# Shaping a minibinder for phosphoglycerate mutase

The target is 2,3-bisphosphoglycerate-dependent phosphoglycerate mutase, an enzyme of glycolysis. Its binding site consists mostly of loops and helices, with many arginines and a stretch rich in glycine and proline.

Target sequence: MTRIVLVRHGRTAWNVERRVQGSSDIPLDDTGRAQAATAGALLAEAVAGGAGWDAVHASPLSRAFETASIIAEHLALGGAPTAGPLPEPALAERRYGLAEGLTHSEIEARFPDGDVPGRETVESVTERAGAALLRLAERHPGGSIIAVSHGGVIAALARSLDATLLGRPGPMIENGSAHTFGVVDGELSLLRFGGVADLAGVADLDPARRG

Starting binder, 94 residues: SASEIIQFFEDFFDISRENYEEDIEELIEILENRRERASDSGDDDEAEIYEELIELLEKMLEDYRENGNEFFESDSNSSDDAFDEFFRRLLERR

All structures and binding outcomes here are computed rather than measured. Each step mutates the binder and compares the variant with the baseline, the best design so far.

## The first loop and its flanking helices

Step 1. Is S16→E + D23→V predicted to lose or gain affinity relative to the starting baseline?

Result: It loses a great deal of predicted affinity, and the baseline stays. Binder loop position 16 only grazes the target as either residue. In helix 2, valine gives up D23's salt bridge with target R18. The pose shifts, and binder F13 leaves target G151 and G152. Neither mutation can be singled out as the cause.

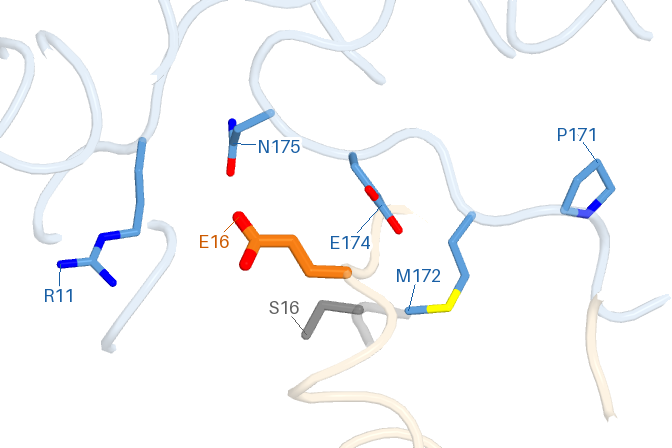
S16→E beside target R11, M172 and E174, with the old side chain gray, the new one orange and target residues blue. These views use one predicted model apiece and draw its polar contacts as dashes; the text follows the consensus of the predictions, so the two can differ.

Step 2. With D11→E, does the modelled binder hold the target any differently?

Result: Not really; predicted binding is about the same, and D11 stays. Both acids at this helix 1 position form salt bridges with target R94 and R119, suggesting that these flexible arginines accommodate the extra length.

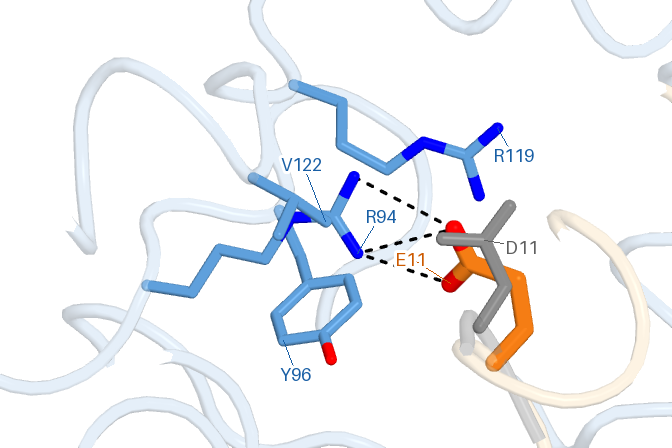
D11→E with target R94, Y96 and R119.

Step 3. Does F13→H + D23→S leave predicted binding better or worse?

Result: Better, and the pair enters the baseline. In the loop, histidine rests against target G151, G152 and A155, as phenylalanine does. Serine gives up the salt bridge with target R18, so that bridge appears dispensable. A smaller, more polar ring may suit position 13, but the contacts do not explain the gain or show which mutation supplies it.

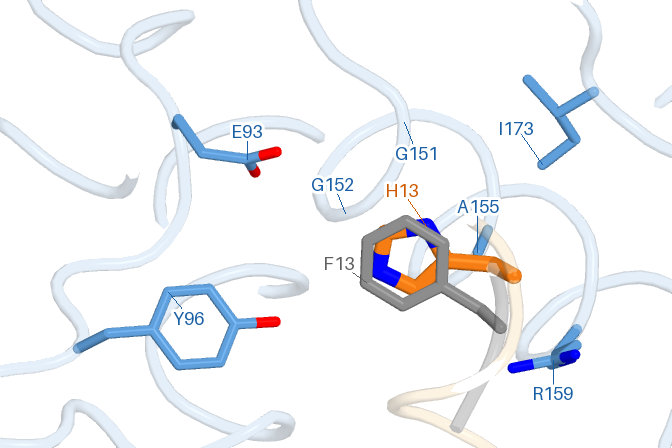
F13→H with target G151, G152 and A155.

Step 4. Does E22→P gain or lose predicted affinity?

Result: Neither, and E22 stays. This helix 2 position only brushes target R18 before and after. Proline often fits near the start of a helix, which may explain the tolerance.

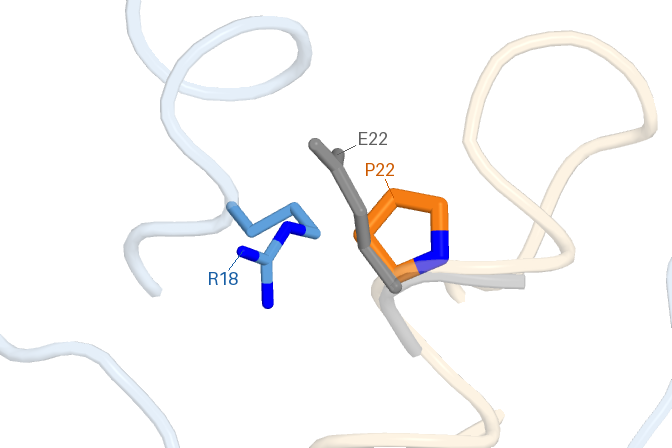
E22→P beside target R18.

## The helical face

Step 5. What is the impact of F72→L on computed binding strength?

Result: It is essentially unaffected, and F72 stays. In helix 4, the ring lies against target P171, whereas leucine meets target M172. One hydrophobic contact seems to substitute for another.

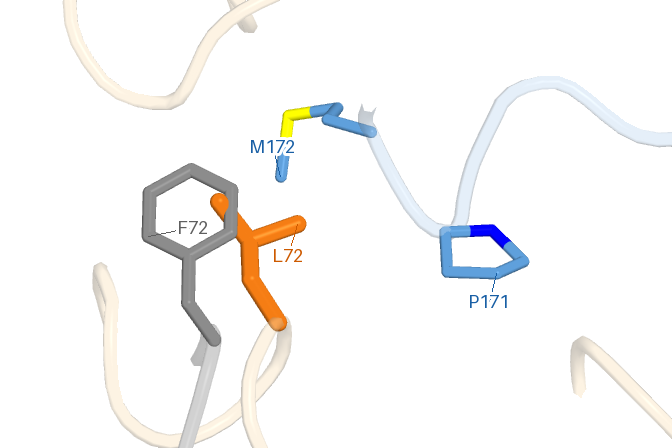
F72→L with target P171 and M172.

Step 6. Relative to the baseline, is R37→E expected to lose or gain affinity?

Result: Expected affinity falls sharply, so R37 stays. This helix 2 arginine forms a salt bridge with target E108. Glutamate would bring like charges together, a plausible cause, although the variant cannot be placed reliably on the target.

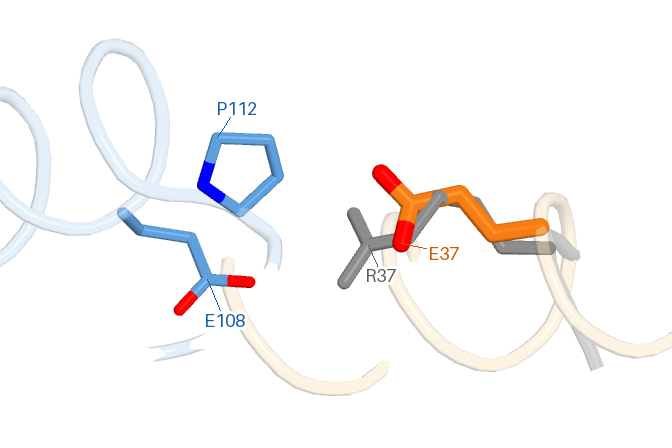
R37→E laid onto the baseline pose, with target E108 and P112.

Step 7. If we swap in E26→P + D84→N, does the predicted hold change?

Result: Yes, it weakens greatly, and both are dropped. Binder E26 forms a salt bridge with target R18 and hydrogen bonds with target S105; proline keeps only a glancing contact with that serine and may distort helix 2. In helix 5, N84 touches target T164 in place of the salt bridge with target R168. Either loss could matter.

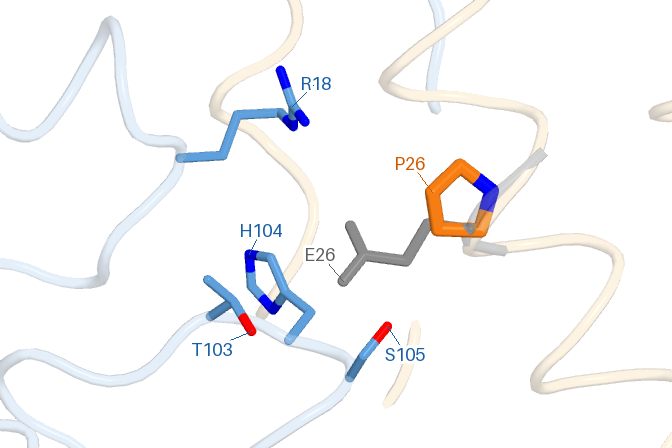
E26→P with target R18, H104 and S105.

Step 8. Is I30→L + R37→K predicted to bind better or worse than the baseline?

Result: Worse, so neither is kept. In helix 2, I30 nestles against target H104, S105 and E108, while leucine reaches only E108. Lysine retains the positive charge at 37 but loses the bridge to target E108. Shape and reach may both count, though their effects are not separated.

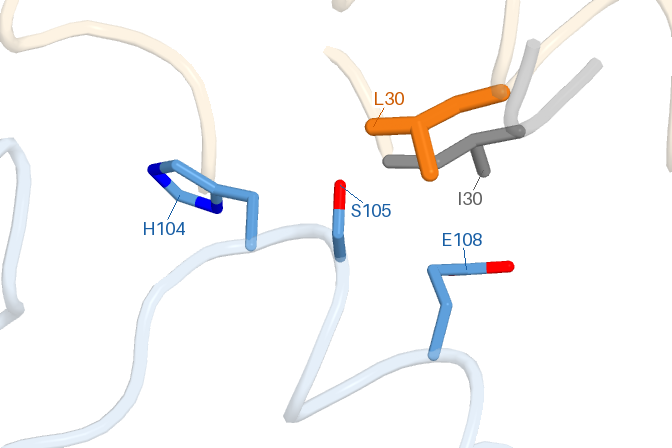
I30→L with target H104, S105 and E108.

## Polar contacts in the first loop

Step 9. Does N19→Q gain or lose modelled affinity for the target?

Result: It gains, and Q19 joins the baseline. Both amides lie against target R18, but glutamine also hydrogen-bonds to the backbone of target V16. Its extra methylene probably provides the reach. Contacts also rearrange elsewhere, with binder E10 gaining a salt bridge to target R159, so the new hydrogen bond may be only part of the explanation.

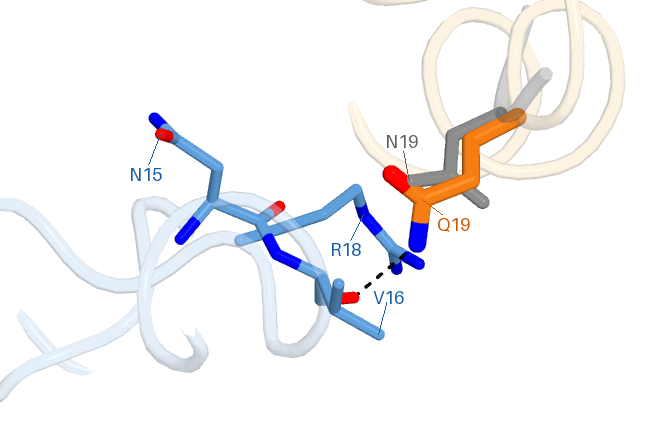
N19→Q with target N15, V16 and R18.

Step 10. How does D14→Q affect predicted binding strength?

Result: It decreases steeply, and D14 stays. The aspartate makes a salt bridge and a backbone hydrogen bond with target R8, and its main chain bonds to that of target G170. The variant's placement is uncertain, but losing the charge that pairs with target R8 is a likely cause.

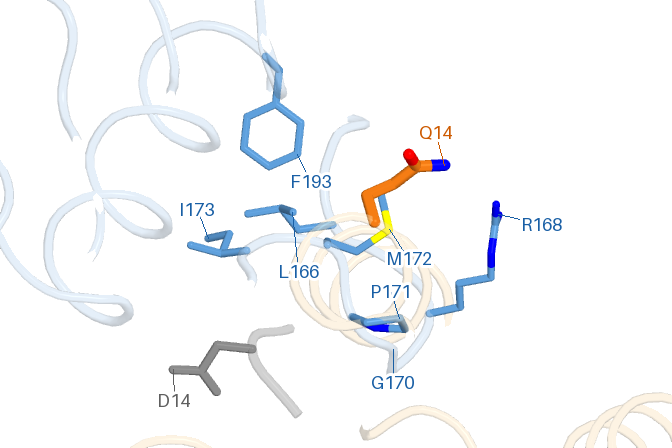
D14→Q laid onto the baseline pose, with target G170, P171 and I173.

## Around target E108 and the proline-rich loop

Step 11. Does I30→T + L57→M + F72→V lose or gain predicted affinity?

Result: It loses heavily, and the baseline stands. Binder T30 keeps contact with target E108 but not H104 or S105. In helix 3, M57 meets target P169 as leucine does, while V72 loses steady contact with the target. The pose shifts. Reduced hydrophobic bulk at 30 or 72 may be responsible.

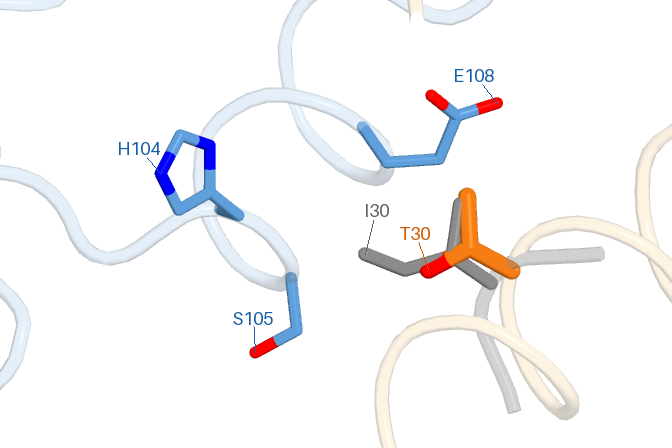
I30→T with target H104, S105 and E108.

Step 12. With R37→Y + F83→L + L91→F, is the binder expected to hold on any differently?

Result: Yes, its expected hold is far weaker, and none is kept. Tyrosine cannot reproduce R37's salt bridge with target E108. In helix 5, F83 covers target G167, R168 and P169, while L91 only skims target R159 and A163. No dependable pose emerges, so the new contacts are unknown.

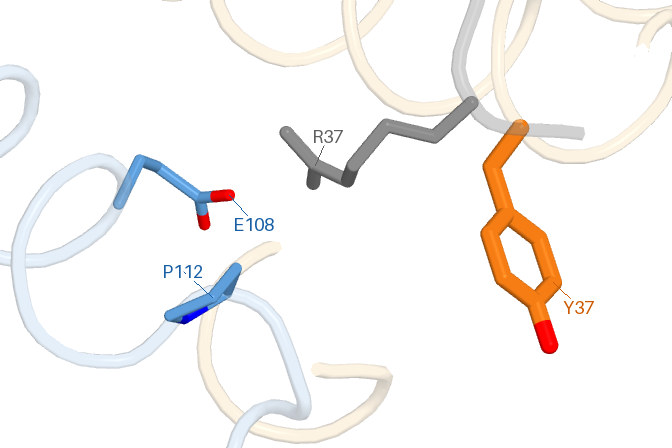
R37→Y laid onto the baseline pose, with target E108 and P112.

Step 13. Does I15→V + D75→E + D80→T make computed binding better or worse?

Result: Better, and all three are carried forward. In the binder's loops, V15 keeps isoleucine's contact with target G170, and position 75 has no steady partner either way. In helix 5, T80 still leans on target R168 but loses the salt bridge. Elsewhere, binder E18 gains a bridge to target R11, and binder D84 adds packing against target R168. These adjustments may help, but no single mutation earns the credit.

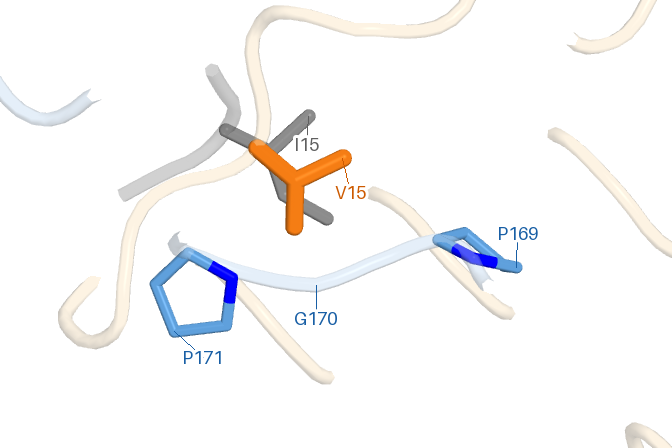
I15→V with target P169, G170 and P171.

Step 14. Is R34→K + F87→W predicted to gain or lose affinity?

Result: Neither, so the baseline is unchanged. Lysine in helix 2 preserves the salt bridge with target E108, and tryptophan in helix 5 lies on target G167 as phenylalanine does. Conserving charge and aromatic character appears sufficient here.

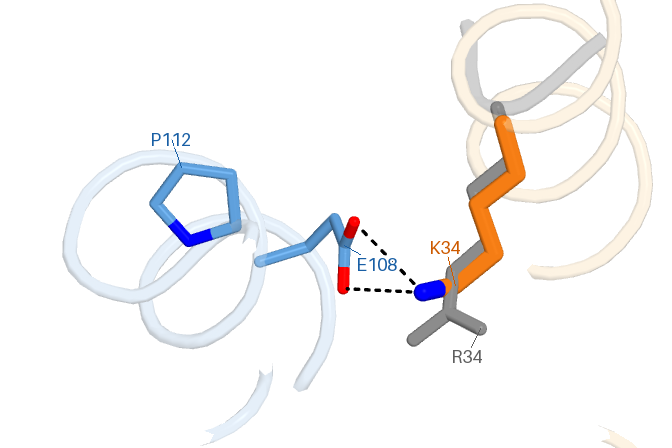
R34→K with target E108 and P112.

Step 15. What does F83→E do to modelled binding strength?

Result: It decreases greatly, and F83 stays. The ring packs against target R168 and P169, whereas glutamate scarcely reaches that arginine despite its opposite charge. Binder V15 and R17 also lose contacts. This patch seems to need a broad nonpolar surface.

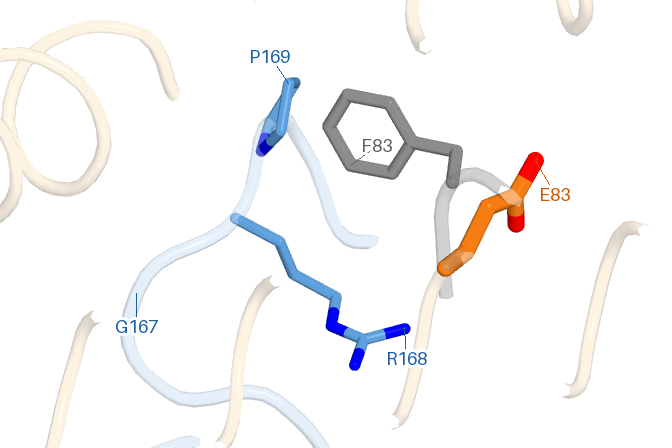
F83→E with target G167, R168 and P169.

## Helix 1 and the adjoining loop

Step 16. Compared with the baseline, does E10→Q + Q19→N lose or gain predicted affinity?

Result: Neither, and the baseline stays. Binder Q10 keeps glutamate's contacts with target R159 and adds a hydrogen bond, while N19 loses the bond to target V16. Since step 9 favors glutamine at 19, the two effects may cancel, though E10→Q is not tested alone.

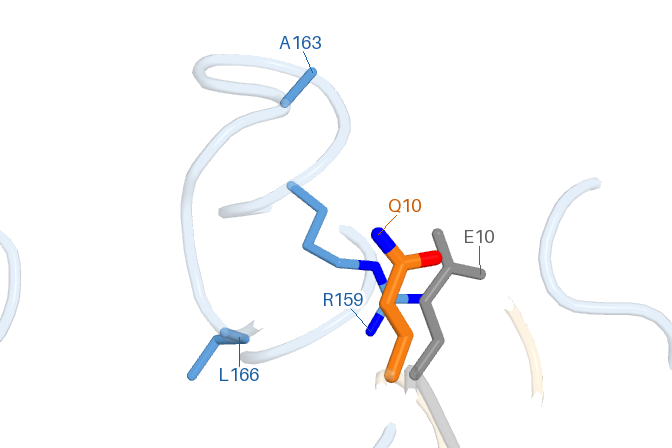
E10→Q with target R159, A163 and L166.

## What this target wants from a binder

The best design comes from step 13 and carries F13→H + I15→V + N19→Q + D23→S + D75→E + D80→T. It is predicted to bind far better than the start, with a confidently modelled interface.

Final sequence: SASEIIQFFEDFHDVSREQYEESIEELIEILENRRERASDSGDDDEAEIYEELIELLEKMLEDYRENGNEFFESESNSSTDAFDEFFRRLLERR

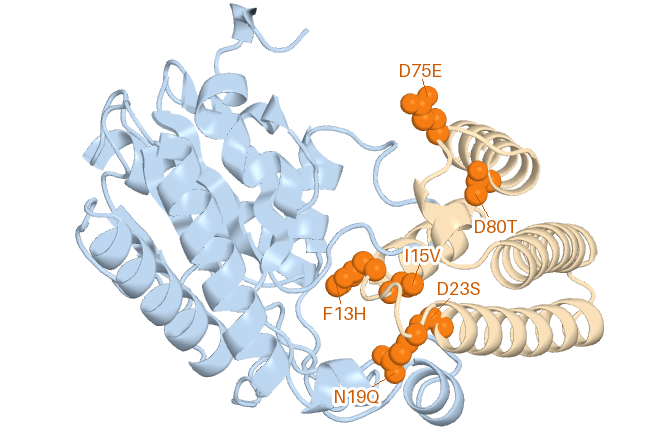
The whole final complex, with the target pale blue, the binder pale orange and side chains that differ from the start as orange spheres.

The predictions favor a binder that matches the target's charges and covers its proline-rich loop. Single mutations give the clearest support for aspartate at binder position 14 facing target R8, arginine at 37 facing target E108, phenylalanine at 83 over target R168 and P169, and glutamine at 19 reaching the backbone of target V16.

Combined mutations suggest, less firmly, keeping binder E26 and I30 against the target surface around S105, and binder D84 beside target R168. Binder H13, V15, S23, E75 and T80 are favored only as members of their groups. There appears to be room for either acid at binder position 11, proline at 22, lysine at 34, leucine at 72 and tryptophan at 87.

The predictions argue against neutralizing binder position 14, reversing the charge at 37 or placing an acid at 83. More tentatively, they disfavor proline at 26, lysine or tyrosine at 37, and small side chains at 30 and 72.